Side-chain replacements in a minibinder against a methyltransferase

The target was 2-polyprenyl-6-hydroxyphenyl methylase/3-demethylubiquinone-9 3-methyltransferase.

Target sequence: MISKNTICLWYDGTALDAATFYAQTFPDSDVGTVLRAPGDYPAGKQGDVLTVEFTVMGIPCLGLNGGSGVKHNEAFSFQVATDDQAETDRLWNAIVGNGGQENVCGWCKDKWGLSWQITPRVLTAAIANPDPAAAKRAFDAMMGMGKIDIAAIEAALKG

Starting minibinder sequence: GLSNKEIEERLTPKQQLQTKAAMHIMAASAVQQGSPEALERAFERFMEWWDRLARKVEEEARR

Computed backbone of the complex, before any changes:
């Protein structure tokens, strides 16, 4: 069934590799239909993978092998909530350890430049803590992090 | 002092990323906690941080 709304993501020949990685890494994520180019085109040759349908945590996506002329940037990201440090570590290490790049405050990029936020629920609750001094300490602790350390957020809340 | 646009133009690449991340965490806190009060608190945390950053940028611009 074709979704009426699909996130289209640009890749430089690597859409199937990326979709396969997401399906292996995130829950409720699968690789669907792969279509190959029926002829030569600016970014590839007849028979090359042209499009890959896939899902990321139930969200329908389409990977397009459009070539090297378009790059991902921080204007688009997937924000993934996590429930404990083990889940946070697993996702972060899978993304960064597979040719990705760590960034600040729970942000990282995957091997293909797509931005991800690995954001524990403890962190988002801490920022909205009713005690403004505790929330400020948690916020400031986050600003010194790449991967979020839940224990450090909890310690900052306590002062 | 400098306007917010002038501050943004002077941010280092790291500070630009921190600002984006801080805004997204503010938004995530509001959505996940699901109340106008949570939005207000998260917004205050972001603005407190932004104001500190802005003062640092203004002081450096005077040097």
């Amino acid at each position: 069934m074709i979704s009426k709304n699909t996130i289209c993501l640009w890749y430089d020949g690597t859409a199937l590799d990326a979709a396969t990685f997401y399906a292996q890494t995130f829950p409720d994520s699968d690789v669907g239909t792969v279509l190959r180019a029926p002829g030569d085109y600016p970014a590839g040759k007849q028979g090359d993978v042209l499009t890959v349908e896939f899902t990321v945590m139930g969200i329908p996506c389409l990977g397009l092998n459009g070539g090297s002329g378009v790059k991902h940037n921080e204007a688009f990201s997937f924000q993934v909530a996590t429930d404990d440090q083990a889940e946070t570590d697993r996702l972060w290490n899978a993304i960064v350890g597979n040719g990705g790049q760590e960034n600040v405050c729970g942000w990282c990029k995957d091997k293909w430049g797509l931005s991800w936020q690995i954001t524990p629920r403890v962190l988002t609750a801490a920022i909205a803590n009713p005690d403004p001094a505790a929330a400020k300490r948690a916020f400031d602790a986050m600003m010194g992090m790449g991967k979020i350390d839940i224990a450090a957020i909890e310690a900052a809340l306590k002062g | 002092g400098l306007s917010n646009k002038e501050i943004e133009e002077r941010l280092t690449p790291k500070q630009q990323l921190q600002t984006k991340a801080a805004m997204h965490i503010m938004a995530a806190s509001a959505v996940q906690q699901g109340s106008p009060e949570a939005l207000e608190r998260a917004f205050e945390r972001f603005m407190e941080w932004w104001d500190r950053l802005a003062r640092k940028v203004e002081e450096e611009a005077r040097r």

Every structure here was predicted, and every binding outcome was inferred from those models, with nothing measured.

When A22R was put into the binder, predicted affinity fell sharply. The alanine, on binder helix 2, had rested against target F139, and with arginine there the binder could no longer be placed with confidence. Most likely a long, charged side chain had no room against that hydrophobic surface. The starting sequence remained the working design.

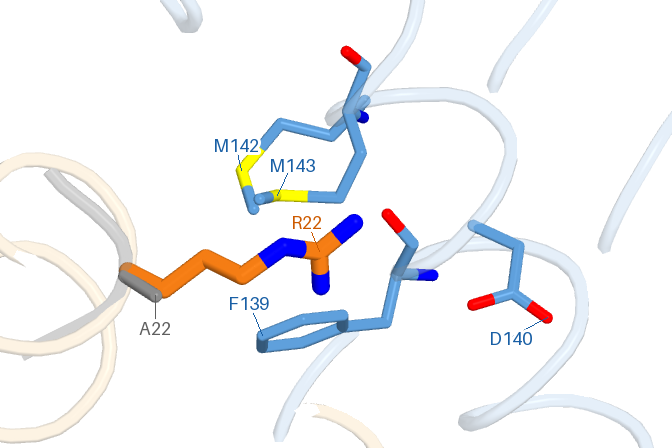
A22R laid onto the earlier design's pose near target F139, D140, M142 and M143, with the old side chain gray, the new one orange and target residues blue. In every panel, a dashed line is a polar contact in that particular model; a bond that most other predictions lack is treated as absent in the text.

For K20Y, the prediction was no real difference. The lysine on helix 2 only grazed target E74 and W107, whereas tyrosine packed against both and hydrogen-bonded to the E74 backbone. Why the closer fit brought no benefit was not evident from the contacts, and the replacement was not kept.

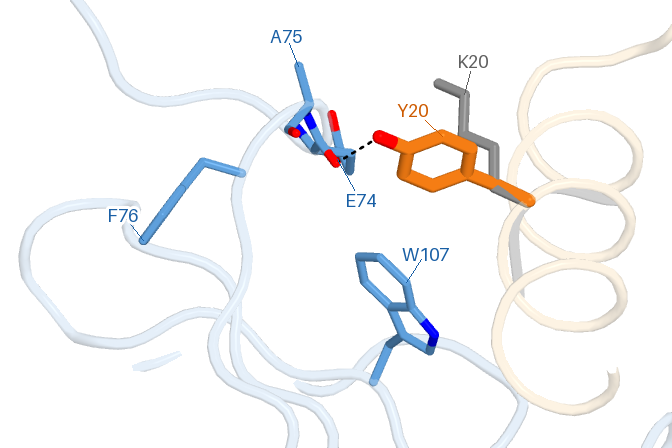
K20Y beside target E74, A75, F76 and W107.

The R45Y mutant was predicted to bind worse. From helix 3, the arginine had lain across target I127, P132, A135, K136 and F139, while the mutant gave no reliable pose. Perhaps a rigid ring could not follow a surface that the flexible stem of arginine could. Arginine stayed in the working design.

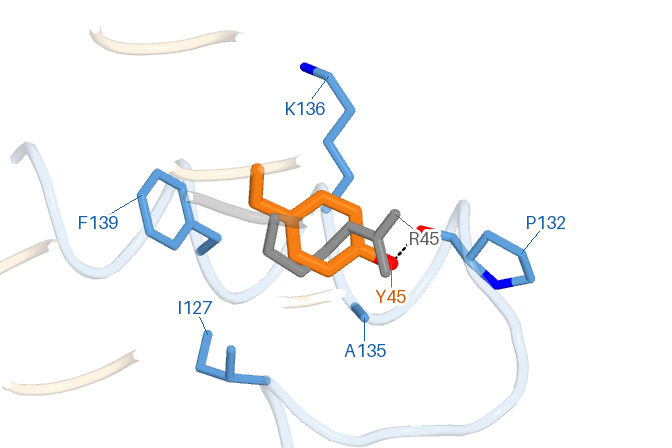
R45Y among target I127, P132, A135, K136 and F139.

With L17M in the binder, predicted affinity rose. Leucine at this helix 2 position had hardly reached target E74, N103 and V104; methionine packed against them and against target W107 as well. Its longer, unbranched chain seemed able to settle where leucine fell short. Elsewhere, binder K20 gained a salt bridge to target E74 and binder I25 met target L123, although binder A21 lost its packing on W107. This mutant became the working design.

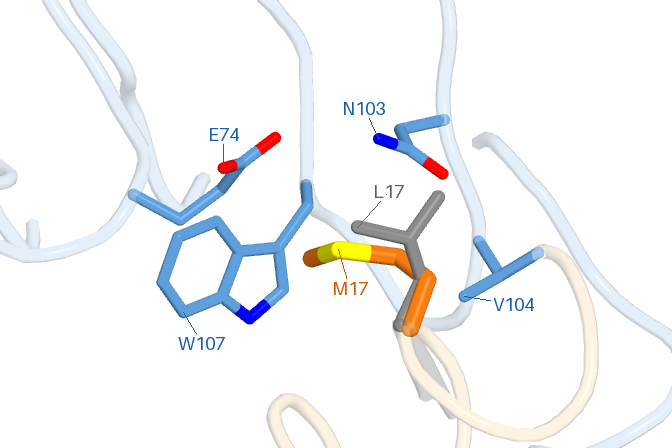
L17M with target E74, N103, V104 and W107.

For A21P together with F46E, the computed verdict was far worse. Binder A21 had sat against target C105, and binder F46, on helix 3, had brushed target F139. No trustworthy placement emerged for the mutant. Proline may have distorted helix 2, and glutamate may have put a charge in hydrophobic surroundings, but their effects could not be separated. Both were dropped.

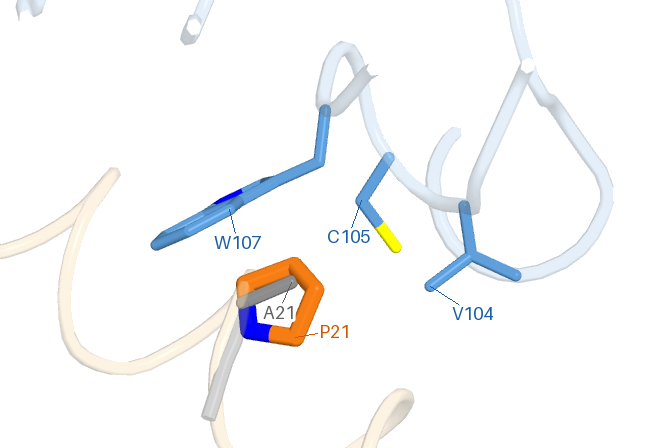
A21P laid onto the earlier design's pose, near target V104, C105 and W107.

The mutant carrying M17A and H24Q bound worse in the prediction. Alanine at binder position 17 gave up the methionine's packing and only skimmed target N103 and V104. Farther along helix 2, glutamine kept the histidine's contact with target W107 but lost target Q117. Binder A22 also picked up target M143, while binder R45 let go of target I127. Losing the methionine was a plausible cause, given its earlier benefit, but H24Q may have contributed. Neither was retained.

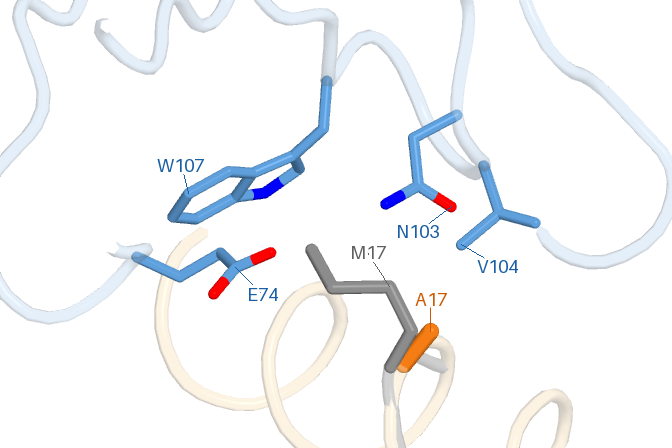
M17A with target E74, N103, V104 and W107.

When A22G and R45V went in together, predicted affinity increased. Glycine made only glancing contact with target F139, M142 and M143, and valine covered a smaller patch than arginine had, at target A135 and F139. Meanwhile binder A21 regained target W107, binder H24 hydrogen-bonded to target Q117, and binder I25 reached F139. The salt bridge from binder K20 to target E74 was lost, as was the hydrogen bond from binder Q32 to target T124. Less bulk around F139 may have let the helices seat better, though neither replacement could be credited alone. Both joined M17 in the working design.

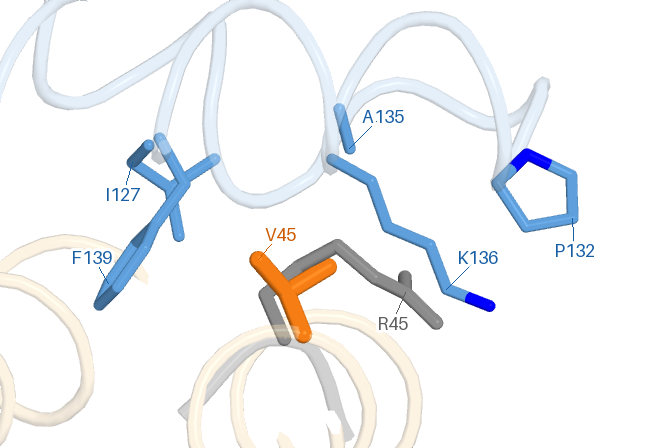
R45V among target I127, P132, A135, K136 and F139.

For S29A, the call was no difference in predicted binding. The serine on helix 2 had hydrogen-bonded to the backbone of target T124 and A128. Alanine lost those bonds but still packed on target T124 and I127. The hydroxyl apparently added little, perhaps because its bonds only repaid the cost of leaving water. The serine was left in place.

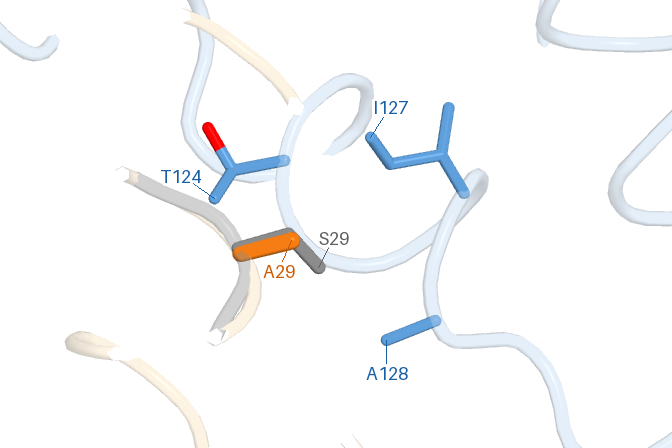
S29A next to target T124, I127 and A128.

A mutant combining N4P, K5R and S29A was expected to bind about as well as the working design. Binder positions 4 and 5, on helix 1, had no persistent contact with the target before or after. Alanine 29 again kept the packing on target T124 and I127 without the hydrogen bonds, in line with its behavior alone. None of these was carried forward.

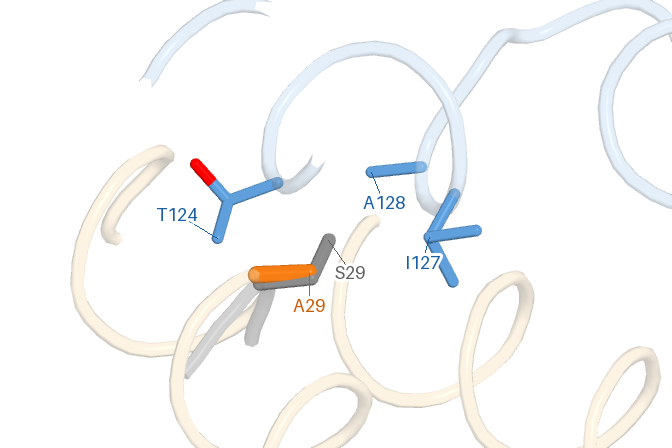
S29A in the combined mutant, with target T124, I127 and A128.

When I25V was introduced, predicted affinity held. Like the isoleucine at this helix 2 position, valine touched target L123, T124, I127, F139 and M142, so the largely hydrophobic patch seemed to accept a slightly shorter branched chain. Binder R41 and V45 gained packing on target A128 and I127, respectively, while binder S29 lost its I127 contact and its bond to the A128 backbone. The working design kept isoleucine.

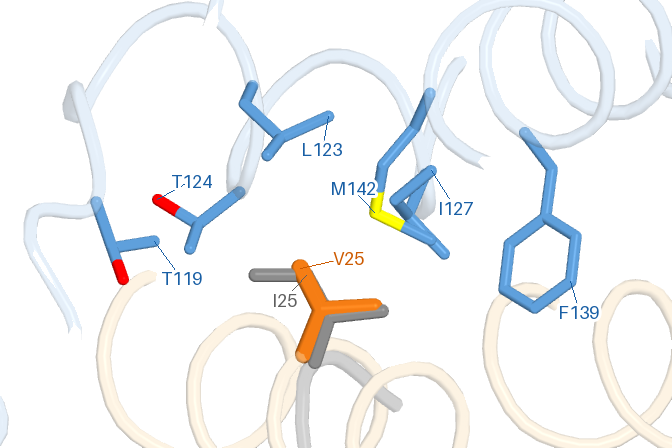
I25V surrounded by target T119, L123, T124, I127, F139 and M142.

H24N came out as no different in modelled binding. Asparagine still lay against target W107 and Q117, but lacked the histidine's hydrogen bond to Q117. That suggested the bond was dispensable so long as the packing remained. Histidine was retained.

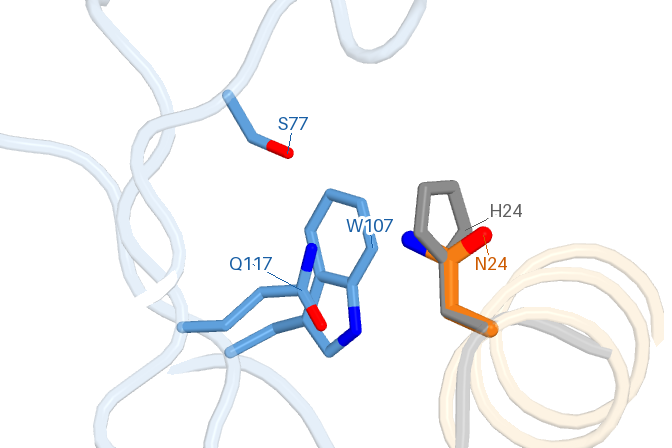
H24N near target S77, W107 and Q117.

The mutant with Q16R, K20I and E48D was predicted to bind better. Binder position 16, on helix 2, made no lasting target contact as either residue. At position 20, lysine had leaned on target E74, whereas isoleucine packed on target W107, a natural partner for an aliphatic group. On helix 3, the shorter aspartate kept the glutamate's contact with target K136 and added a salt bridge to it. Binder V45 also reached target I127, and binder H24 lost its hydrogen bond to target Q117. The new packing, the charge pair or both could have explained the gain. All three replacements entered the working design.

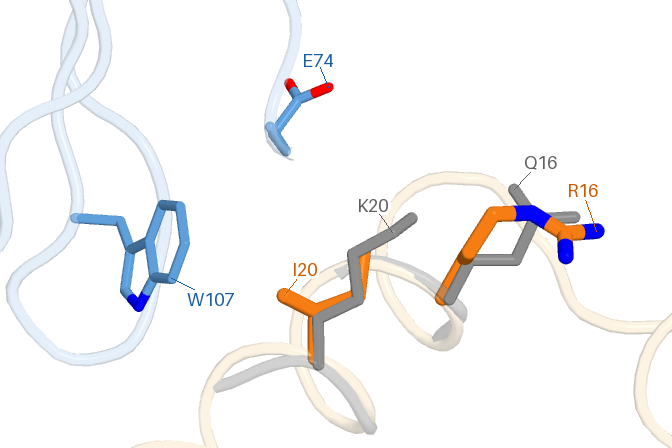
K20I and Q16R with target E74 and W107.

On adding G1S, S3T and H24N, predicted affinity stayed level. Positions 1 and 3, in the binder's N-terminal loop, had no stable hold on the target in either version. Asparagine 24 preserved the packing on target W107 and Q117, and this time it supplied a hydrogen bond to Q117 that histidine lacked. Gaining that bond seemed to matter as little as losing it had. The working design was unchanged.

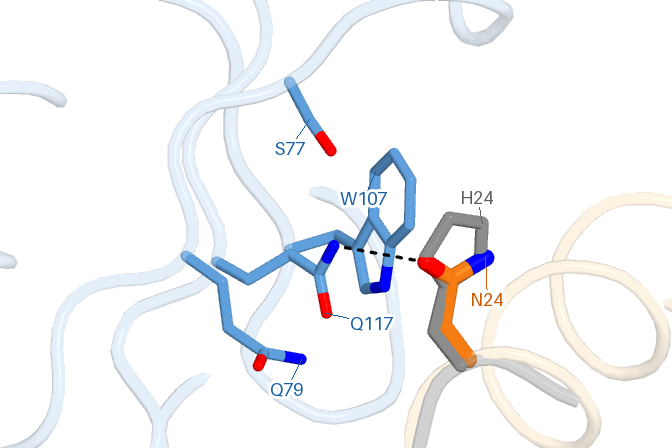
H24N with target S77, Q79, W107 and Q117.

For N4P alone, the computed result was no difference. Neither asparagine nor proline engaged the target consistently, and proline is often tolerated at the beginning of a helix, which may be why helix 1 accepted it. It was not adopted.

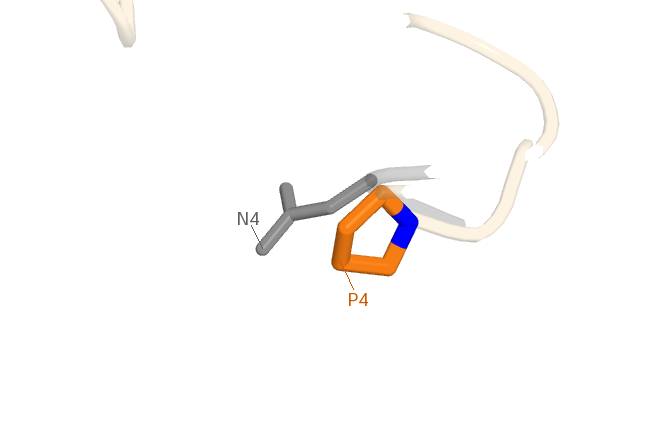
N4P on the binder, with no target residue near enough to draw.

The G22W mutant bound far worse in the model. Where glycine had scarcely met target F139, M142 and M143, tryptophan pressed against target I127 and F139. Binder I25 lost its packing on target T124 and F139, and binder S29 lost its bond to the backbone of target A128. New hydrogen bonds appeared from the backbone of binder H24 to target Q79 and from binder Q32 to the backbone of target R121. The ring seemed to have wedged helix 2 out of position, which, like the arginine result, pointed to a shortage of space. Glycine stayed.

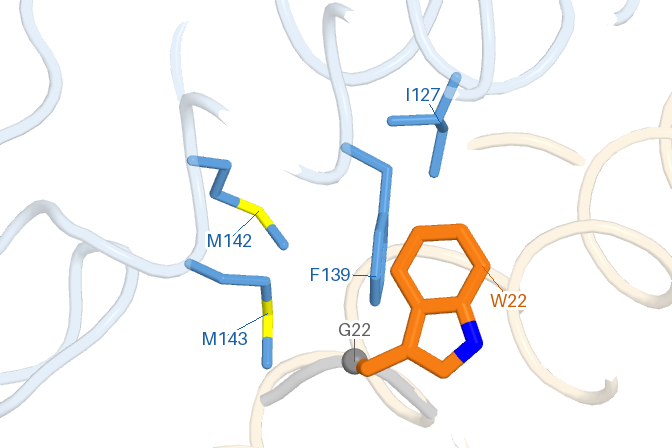
G22W beside target I127, F139, M142 and M143.

When H24Y was put into the binder, predicted affinity dropped. Tyrosine packed on target W107 and Q117 just as histidine had, so the contacts did not explain the loss. Since the smaller asparagine was tolerated, excess size was one possibility. The replacement was discarded.

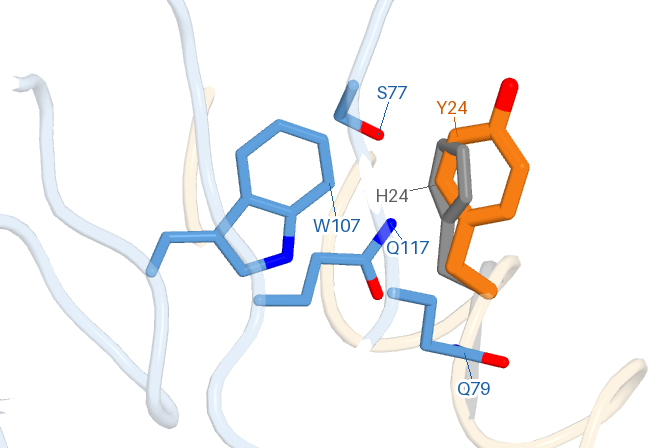
H24Y with target S77, Q79, W107 and Q117.

For I25T, A28Y and R52H together, the prediction was much weaker binding. Threonine 25 held on to target L123, I127 and M142 but lost T124 and F139. Tyrosine 28, on helix 2, packed against target Q79 and T124, which alanine had only brushed. On helix 3, histidine 52 lost the arginine's salt bridge to target D140 and found no regular partner. Binder Q32 also exchanged its packing on T124 for a hydrogen bond. A hydroxyl in the hydrophobic patch, crowding by tyrosine and the missing charge pair were all plausible causes, and none was tested alone. The mutant was set aside.

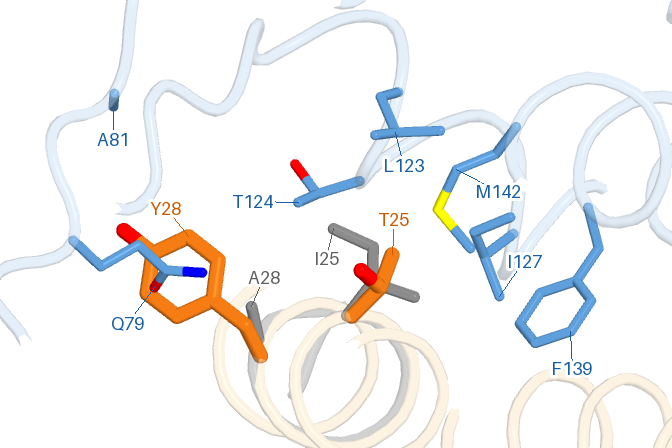
I25T and A28Y among target Q79, L123, T124, I127, F139 and M142.

The best design overall therefore carried Q16R, L17M, K20I, A22G, R45V and E48D. It was predicted to bind far better than the start, and its interface was modelled with confidence.

Final sequence: GLSNKEIEERLTPKQRMQTIAGMHIMAASAVQQGSPEALERAFEVFMDWWDRLARKVEEEARR

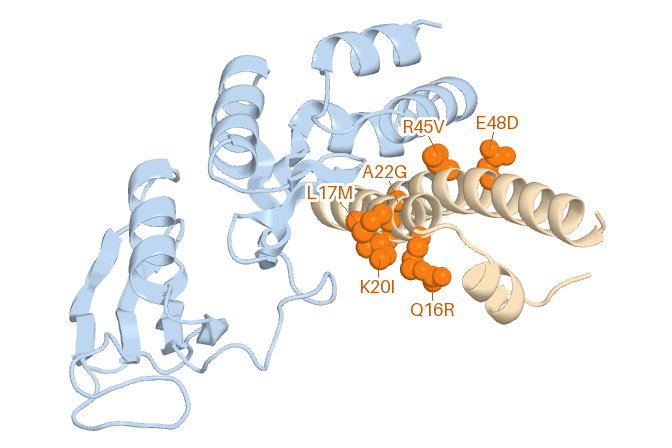
The whole final complex, with the target pale blue, the binder pale orange and the side chains that differ from the start as orange spheres.

Taken together, the predictions favored a binder whose helix 2 spanned two target patches, one around V104 and W107 and the other around I127 and F139. At the first, they favored a long, flexible hydrophobic residue at binder position 17, where methionine gave the only gain traced to a single replacement. Beside it sat isoleucine at 20, adopted as part of a group, and a small alanine at 21, while histidine or asparagine served at 24. At the second patch they favored isoleucine or valine at binder position 25, and glycine at 22 paired with a compact valine at 45.

Binder F46 and W49 added aromatic packing on target F139, and binder Q18 bonded to the backbone of target M143. Nearby, the favored design matched charges, with binder E44 and D48 against target K136 and binder R52 against target D140, although none of these contacts was tested in isolation. Hydrogen bonds from binder positions 24 and 29 appeared optional, and the N-terminal replacements made little predicted difference. The predictions argued most clearly against bulk at binder position 22, and also against tyrosine at 24 or 45. With less certainty, because they came in combinations, they disfavored proline at 21, glutamate at 46, alanine at 17 with glutamine at 24, and the set of threonine at 25, tyrosine at 28 and histidine at 52.